Researcher: The target is the mitotic checkpoint protein BUB3.3 from Arabidopsis thaliana: MSGDRLEFENPIEDAVSRLRFSPQSNNLLVASWDSYLRLYDVESSSLSLELNSQAALLDCCFENESTSFTSGSDGFIRRYDLNAGTVDTIGRHDDISTSIVYSYEKGEVISTGFDEKIKFWDTRQRESLVFSTDAGGAVGCVTVSGNNLVVCVDASMHIYDLRNLDEAFQSYASQVEVPIRCITSVPYSRGYAVGSVDGRVAVDFPNTSCSSEIKYSFRCHPKSRNGRLDGVCINAIEFSPCGSGTFVTGDNEGYVISWNAKSRRRLNELPRYSNSIASLAFDHTGELLAIASSHTYQDAKEKEEAPQVFIHRL

The starting nanobody, numbered sequentially along its chain, is: QVQLQESGGGLVQPGGSLRLSCAASGFTFSSFAMSWVRQAPGEGREWVSSISWSGGSTYYADSVKGRFTIARDNVKNTLYLLMDSLKSDDTAVYYCAKHKYGLPWSRFDYWGQGTQVTVSS

Predicted structure:
Amino acid sequence: MSGDRLEFENPIEDAVSRLRFSPQSNNLLVASWDSYLRLYDVESSSLSLELNSQAALLDCCFENESTSFTSGSDGFIRRYDLNAGTVDTIGRHDDISTSIVYSYEKGEVISTGFDEKIKFWDTRQRESLVFSTDAGGAVGCVTVSGNNLVVCVDASMHIYDLRNLDEAFQSYASQVEVPIRCITSVPYSRGYAVGSVDGRVAVDFPNTSCSSEIKYSFRCHPKSRNGRLDGVCINAIEFSPCGSGTFVTGDNEGYVISWNAKSRRRLNELPRYSNSIASLAFDHTGELLAIASSHTYQDAKEKEEAPQVFIHRL
Amino acid sequence: QVQLQESGGGLVQPGGSLRLSCAASGFTFSSFAMSWVRQAPGEGREWVSSISWSGGSTYYADSVKGRFTIARDNVKNTLYLLMDSLKSDDTAVYYCAKHKYGLPWSRFDYWGQGTQVTVSS
């Protein structure tokens, strides 16, 4: 296992669902099924706060250094004041809320859930819910980049223009042909990279006219060591924030592998972690990679050892 | 405290149907995902079906897909399993199970006593 293990005052007692670095600092959010949102200052190697709620947390995001949000198993969308150490509820989905992201372009929180809704929240307004639309199915994962919101439903990417939310989304079939498990935006283009439940990665460029932006796909592992023929679920995919084309994948066998999207080469593989890789996050500089070694409940054969979070220096 | 009581099991011919019920009490039923799990003689427990707290999302094991229907009534605090086209392989004790965190794929924290379903000619 590679990197420095983070220590918490209250040990993480169930799955880590999401790691997020601040876009402005080395503050790290850790969302867990144990209902705690944890804020860790990686620079000082210290836990800043732990805030409890009443549900398993499934995703989190920063608005800024003092405000963050979570989505949870009870459908509630919660806002956290990171300075005051308080939490309140701003609204709810009618089923499990699986993903939450912040759009700096709109100044709004965007959440998705098993109620097949995409909900938009603006906490600057008295009524936080400002828009709701259909996702066209149960949402598996989400990314936002500039004025584009991408919502994954099965093997399709549903692309919304945040400037024209009254218009229908554009649907693009992914090359992986199986459910998309994770998605991230390509930082130097209008492309997207997806990881599938069967161990494939696809890099795609919807609506591109650039001839050098050619879509491709590949398997992260040619064969599973445990005898499975369909590969190993890719739980996390993240690009380094620099323009080098480096991205990382984390899978259900505990492998963290780095790749270069421009050269299409496998760069490095970290020593295998004891649990599945549930989440990955780069800090805003690309010098640090946060790694959650945690069960994900997606495979009955998954190990359920104590969840751990590591900081790997690049 | 938390109580889950299954009923509706019995002896049925292959191709027949049964409806299982699970009466829940001692917790806020409408806040939790629920599941059916079965155990055949000499076997481990096998997950059968799950339902989200709202009832909006349902999940089935491949072995029962298209034949079984999970449902819940959040007013009556009751979980159901409608079993059609029963096969001898469906013979098992069927348990109602409550999820710990309200997630349909999370750990179970409470189980019922089970109800026997026997599919036999």
């Amino acid at each position: 296992m590679s990197g420095d293990r983070l220590e918490f005052e209250n040990p993480i007692e169930d799955a880590v669902s999401r790691l997020r670095f601040s876009p402005q600092s080395n503050n790290l959010l850790v969302a867990s099924w144990d209902s705690y949102l944890r804020l860790y200052d990686v620079e000082s190697s210290s836990l800043s706060l732990e805030l409890n709620s009443q549900a398993a947390l499934l995703d989190c995001c920063f608005e800024n250094e003092s405000t963050s949000f979570t989505s949870g198993s009870d459908g509630f969308i919660r806002r956290y004041d990171l300075n005051a150490g308080t939490v309140d509820t701003i609204g709810r989905h009618d089923d499990i809320s699986t993903s939450i992201v912040y759009s700096y372009e709109k100044g709004e929180v965007i959440s998705t859930g098993f109620d097949e809704k995409i909900k938009f929240w603006d906490t600057r307004q008295r009524e936080s819910l400002v828009f709701s639309t259909d996702a066209g199915g149960a949402v598996g994962c989400v990314t936002v980049s500039g004025n584009n919101l991408v919502v994954c439903v099965d093997a399709s990417m549903h692309i919304y223009d945040l400037r024209n939310l009254d218009e229908a989304f554009q649907s693009y079939a992914s090359q992986v042909e199986v459910p998309i498990r994770c998605i991230t935006s390509v930082p130097y283009s209008r492309g997207y990279a997806v990881g599938s439940v069967d161990g494939r990665v696809a890099v795609d460029f919807p609506n591109t006219s650039c001839s050098s932006e050619i879509k491709y796909s590949f398997r992260c592992h040619p064969k599973s060591r445990n005898g499975r023929l369909d590969g190993v679920c890719i739980n996390a995919i993240e690009f380094s924030p620099c323009g080098s084309g480096t991205f990382v994948t984390g899978d259900n066998e505990g492998y963290v592998i780095s790749w270069n999207a421009k050269s299409r080469r496998r760069l490095n593989e970290l020593p295998r972690y004891s649990n599945s890789i549930a989440s990955l996050a780069f800090d805003h500089t690309g010098e640090l990679l946060a790694i959650a070694s945690s069960h994900t409940y997606q495979d009955a054969k998954e190990k359920e050892e104590a969840p751990q979070v590591f900081i790997h220096r690049l | 405290q938390v109580q889950l009581q299954e009923s509706g099991g019995g002896l049925v011919q292959p191709g027949g149907s049964l409806r299982l019920s699970c009466a829940a009490s001692g917790f806020t039923f409408s806040s939790f995902a629920m599941s059916w799990v079965r155990q055949a003689p000499g076997e481990g427990r096998e997950w059968v079906s799950s339902i989200s707290w709202s009832g909006g999302s349902t999940y089935y094991a491949d072995s029962v897909k298209g034949r079984f229907t999970i449902a819940r009534d959040n007013v009556k605090n009751t979980l159901y399993l409608l079993m059609d086209s029963l096969k001898s392989d469906d013979t098992a004790v069927y348990y109602c199970a409550k999820h710990k965190y309200g997630l349909p794929w999370s750990r179970f924290d409470y189980w019922g006593q089970g109800t026997q379903v026997t599919v036999s000619s």

Modeller: All the structures and outcomes here come from computation, with nothing measured by experiment.

Researcher: What does W53Y+Y59M do in the binder's CDR2?

Modeller: It is disfavored by the calculation, so the starting design remains the incumbent. Binder Trp53 hydrogen-bonds to the target's Ser73 backbone and lies against Asp74, Arg92, Asp94 and Asp95, while Tyr59 only grazes target Phe114. The variant has no reliable pose, so its contacts are unknown.

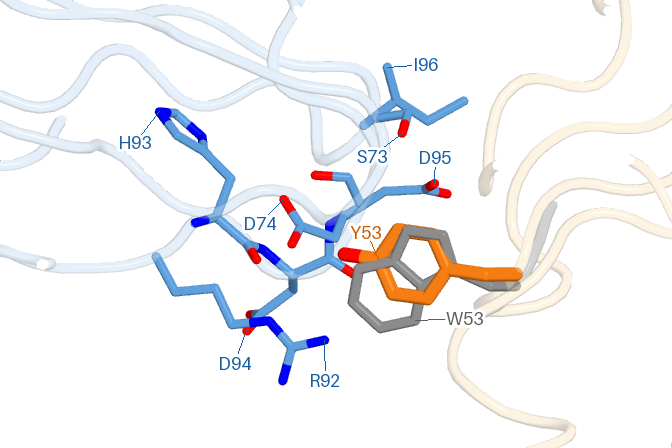
W53Y near target Ser73, Asp74 and Arg92 to Ile96, with the old side chain gray, the new one orange and target residues blue. Each close-up shows one of several predicted models, with close polar atoms joined by dashes; the text goes by what most predictions agree on, which may be fewer bonds.

Researcher: And A33S+Y59F?

Modeller: Predicted binding is stronger, and this becomes the incumbent. Phe59 nestles against target Phe114 and Ala138, while Ser33 in CDR1 brushes target Ile96. Removing the tyrosine hydroxyl may suit that nonpolar patch, though neither substitution is tested alone. The gain comes despite binder Arg107 losing its salt bridge to target Asp14.

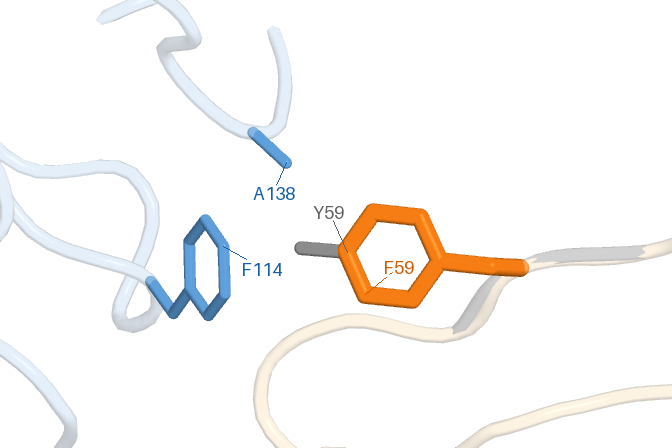
Y59F beside target Phe114 and Ala138, with the old binder laid onto the new pose.

Researcher: What about W53H+G56Y+S57K+Y101F?

Modeller: It is predicted to diminish binding greatly. In the incumbent, Trp53 hydrogen-bonds to the target's Ser73 backbone, Gly56 to its Asp95, Ser57 to its Phe114 backbone and Tyr101 to its Asp14. Lost hydroxyls and a reshaped CDR2 could disrupt these bonds, but there is no dependable pose to confirm it.

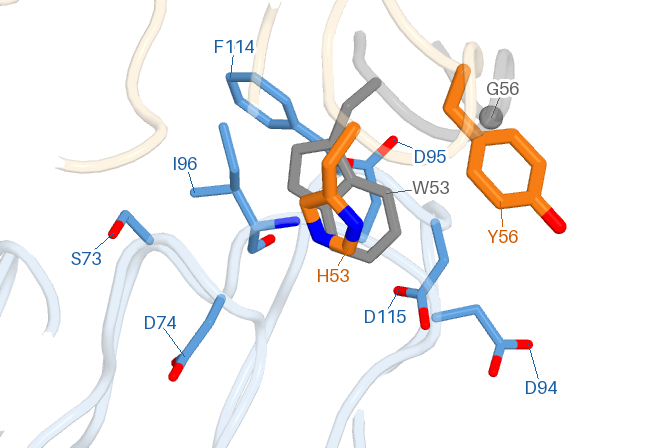
W53H and G56Y near target Ser73, Asp95 and Phe114.

Researcher: How does S52F+G55D+G56N+S106I fare?

Modeller: It is strongly disfavored by the calculation. Binder Ser52 and the Gly56 backbone hydrogen-bond to target Asp95, Gly55 skims it, and Ser106 in CDR3 rests on target Trp33. Bulk and negative charge beside an aspartate are plausible liabilities, although the variant cannot be placed with confidence.

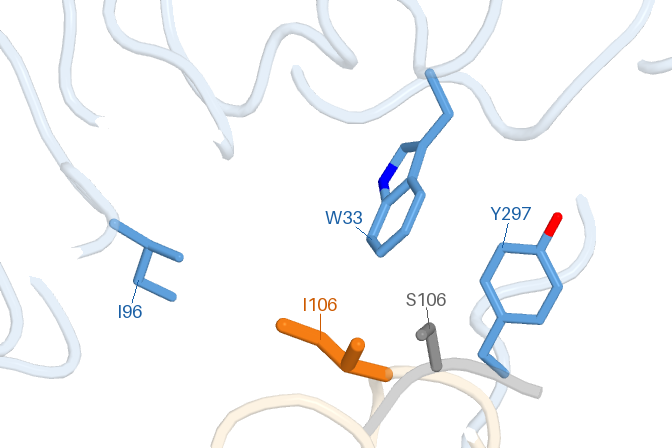
S106I with target Trp33, Ile96 and Tyr297.

Researcher: What happens with S33A+H99Y+L103M+S106A?

Modeller: This set is predicted to stabilize the complex and is carried forward. Met103 keeps leucine's contacts with target Trp33, Leu58 and Ile96 and adds Ser73, while Ala106 stays against target Trp33. Binder Trp105 also gains target Ile96, but Ala33 and Tyr99 make no lasting contact. Flexible methionine and small, nonpolar alanine may fit this hydrophobic surface better, though the credit belongs to the set.

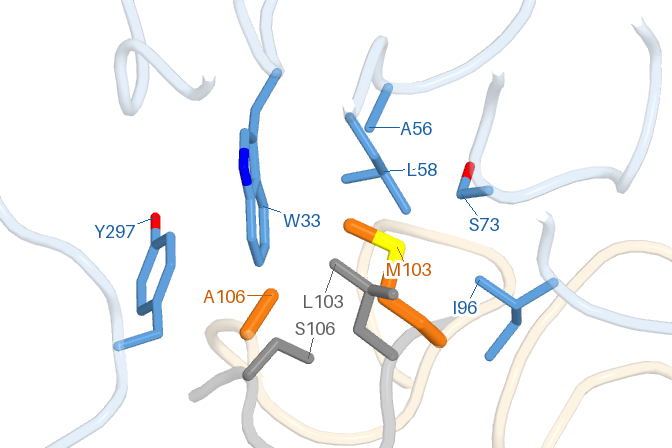
L103M and S106A among target Trp33, Leu58, Ser73 and Ile96.

Researcher: What does W53R do by itself?

Modeller: Predicted binding is much weaker. Arginine might seem a match for target Asp74, Asp94 and Asp95, but it yields no trustworthy pose. Tryptophan lies across those residues and Arg92 while bonding to the Ser73 backbone, so shape probably matters more here than complementary charge.

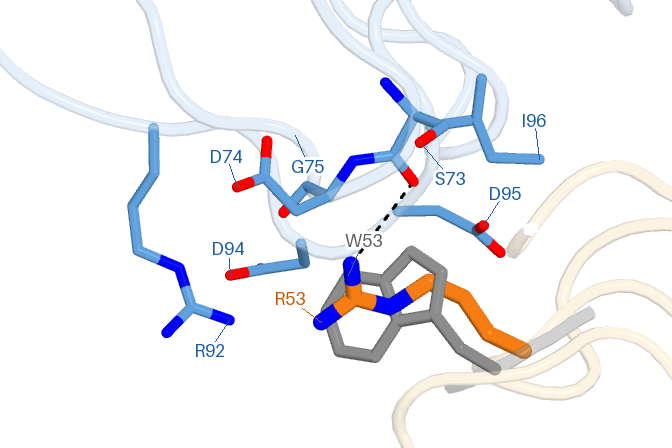
W53R near target Ser73, Asp74, Arg92, Asp94 and Asp95.

Researcher: And W53Y alone?

Modeller: It is predicted to destabilize the complex severely. Again no reliable pose emerges, so being aromatic is apparently insufficient. Tyrosine presumably cannot reproduce both the indole's broad face and the placement of its NH toward the target's Ser73 backbone. Trp53 stays.

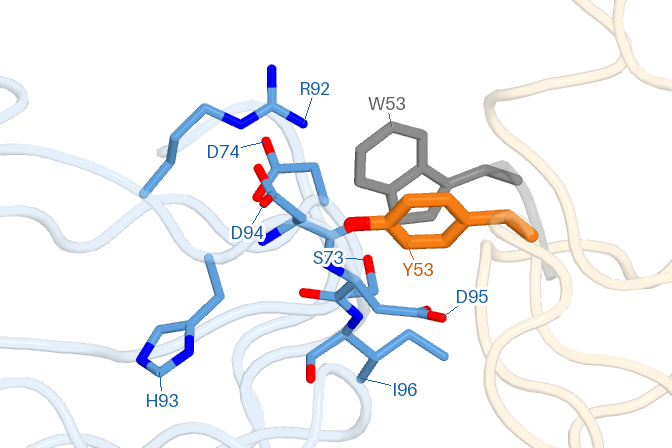
W53Y with target Ser73, Asp74 and Arg92 to Ile96.

Researcher: What comes of A33T+Y99H?

Modeller: Predicted binding is essentially unchanged, so the incumbent stands. Thr33 lightly touches target Ile96, and binder position 99 has no steady contact with either side chain. Elsewhere, CDR2 gains contacts while Met103 and Trp105 lose target Ile96, shifts that may offset each other.

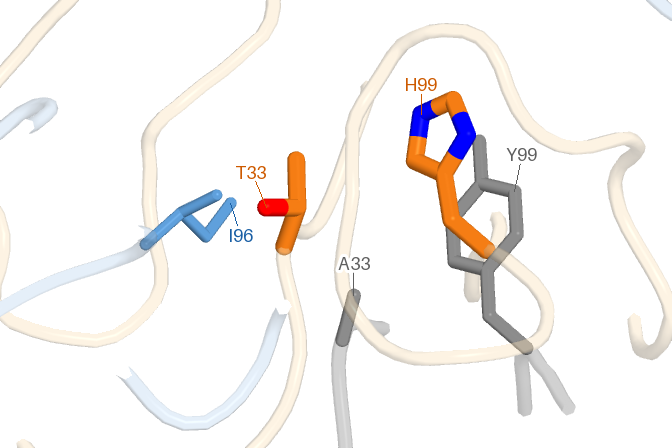
A33T and Y99H with target Ile96.

Researcher: How about Y99H+Y101W?

Modeller: This pair is predicted to boost binding greatly and becomes the incumbent. Like tyrosine, Trp101 hydrogen-bonds to target Asp14 and sits against Trp33 and Ala56. It gives up a bond to the target's Trp33 backbone but reaches Asp34 and Ala55. His99 has no steady contact, so the larger ring is the likelier contributor, though it is not isolated.

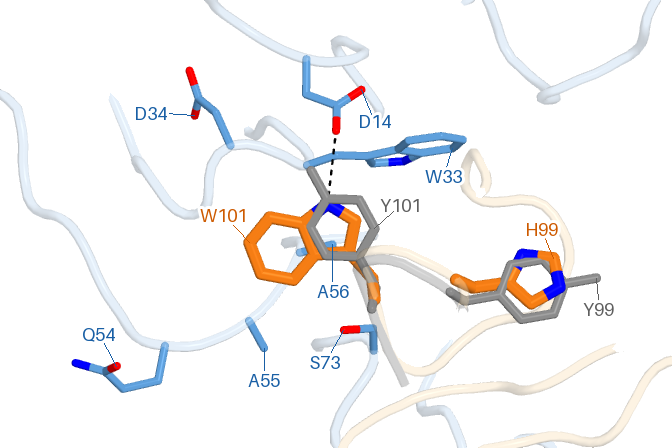
Y101W and Y99H with target Asp14, Trp33, Asp34, Ala55 and Ala56.

Researcher: What does M103I+P104F+W105R do to CDR3?

Modeller: The calculation disfavors it heavily. Binder Trp105 spans target Trp33, Ile96, Thr98, Phe114 and Tyr297, with a backbone hydrogen bond to Gln298, whereas Arg105 meets only target Ala300. Ile103 trades target Trp33 and Ala56 for Phe114. Phe104 reaches target Phe114 and Gln298, where proline merely grazes Ile96, but that apparently cannot repay the lost packing.

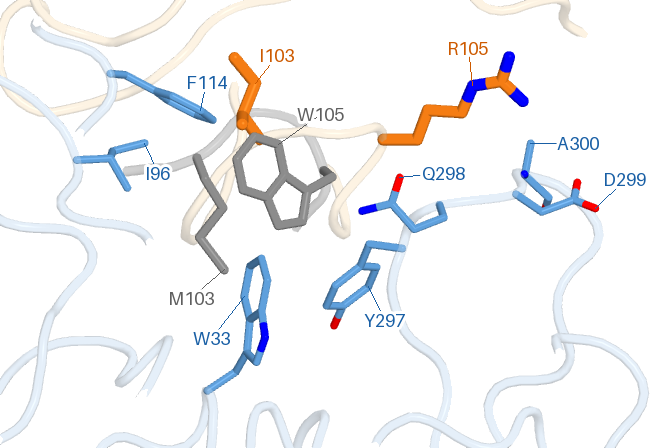
W105R and M103I near target Trp33, Ile96, Phe114, Tyr297 and Ala300.

Researcher: And S31D+F32Y+W101Y?

Modeller: The calculation finds little difference, and the incumbent is kept. Binder positions 31 and 32 make no steady contact before or after. Tyr101 keeps the bond to target Asp14 and regains the one to the Trp33 backbone, while losing Asp34 and Ala55. The contacts do not explain why tyrosine is tolerated here, which cautions against crediting the earlier gain wholly to Trp101.

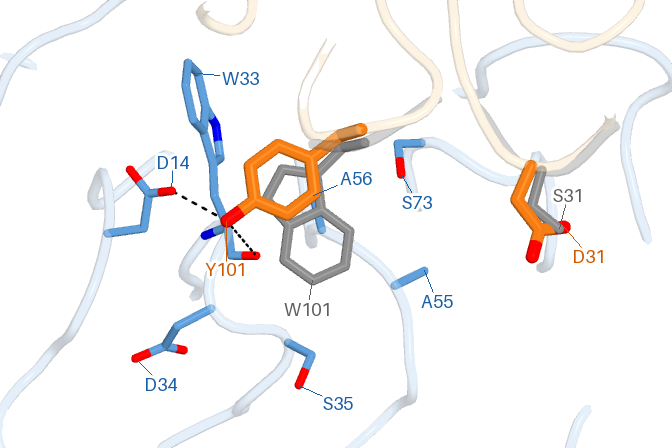
W101Y and S31D with target Asp14, Trp33, Asp34 and Ala56.

Researcher: What is the effect of Y110H?

Modeller: Computed binding stays about level, so the substitution is not adopted. Neither side chain engages the target steadily from this end of CDR3. Binder Arg107 gains hydrogen bonds to target Gln298, Phe108 meets target Ala300, and Trp101 loses target Asp34. New contacts in a model need not mean a better prediction.

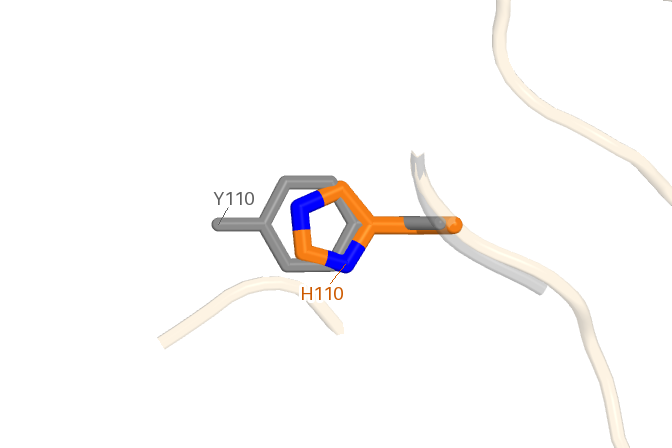
Y110H, with no target residue close enough to draw.

Researcher: How does F32Y+W101Y+M103I compare?

Modeller: Predicted binding is weaker than the incumbent's. Tyr32 has no steady contact, Tyr101 again loses target Asp34 and Ala55, and Ile103 keeps target Trp33 but exchanges Ala56 and Ile96 for Leu58 and Ser73. Since F32Y+W101Y is tolerated alongside S31D, suspicion falls on isoleucine, whose branched shape may fit less well than methionine. The absence of S31D could also matter.

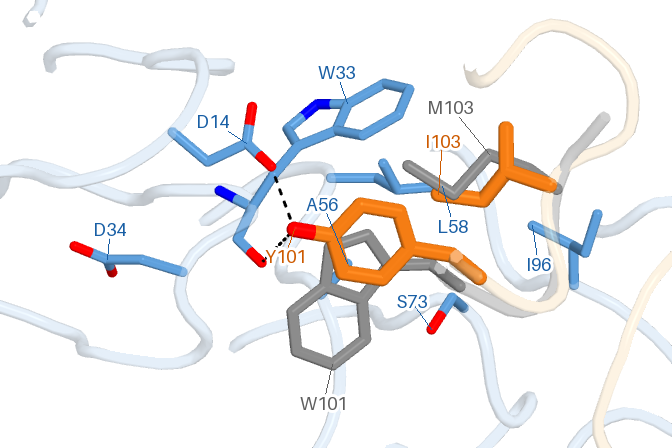
W101Y and M103I near target Asp14, Trp33, Ala56, Leu58 and Ile96.

Researcher: What about S57V?

Modeller: It is predicted to diminish binding, so Ser57 stays. Serine hydrogen-bonds to target Asp95 through both side chain and backbone. Valine loses those bonds and leans on target Phe114, which binder Phe59 no longer contacts. A nonpolar contact seems a poor exchange for a hydroxyl donating to that carboxylate.

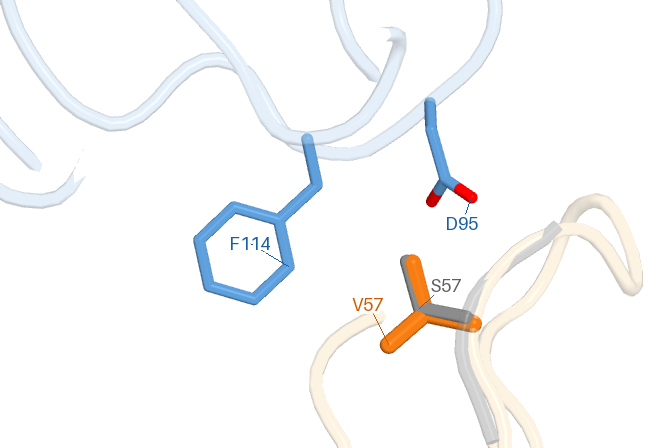
S57V with target Asp95 and Phe114.

Researcher: Which design comes out best overall?

Modeller: The one carrying Y59F+Y101W+L103M+S106A, with a confidently modelled interface and far stronger predicted binding than the start: QVQLQESGGGLVQPGGSLRLSCAASGFTFSSFAMSWVRQAPGEGREWVSSISWSGGSTFYADSVKGRFTIARDNVKNTLYLLMDSLKSDDTAVYYCAKHKWGMPWARFDYWGQGTQVTVSS

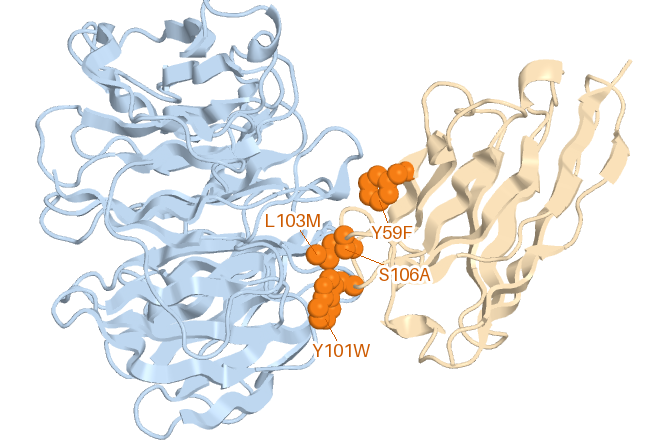
The whole final complex, with the target pale blue, the binder pale orange and side chains that differ from the start as orange spheres.

Researcher: What does this target want from a binder?

Modeller: In CDR2, the predictions favor tryptophan at 53, bonded to the target's Ser73 backbone, and small hydrogen-bond donors around target Asp95. Serines 52, 54 and 57 supply these, with direct evidence only for 57. Phenylalanine at 59 appears to suit target Phe114.

In CDR3, they favor an aromatic donor at 101 facing target Asp14, probably best as tryptophan. Methionine at 103 and tryptophan at 105 cover the hydrophobic surface around target Trp33 and Ile96, with small alanine at 106 alongside, though all these preferences are inferred from combined substitutions.

The predictions argue against arginine or tyrosine at 53 and valine at 57. Less certainly, they also discourage crowding the loop around target Asp95, or placing isoleucine at 103 or arginine at 105.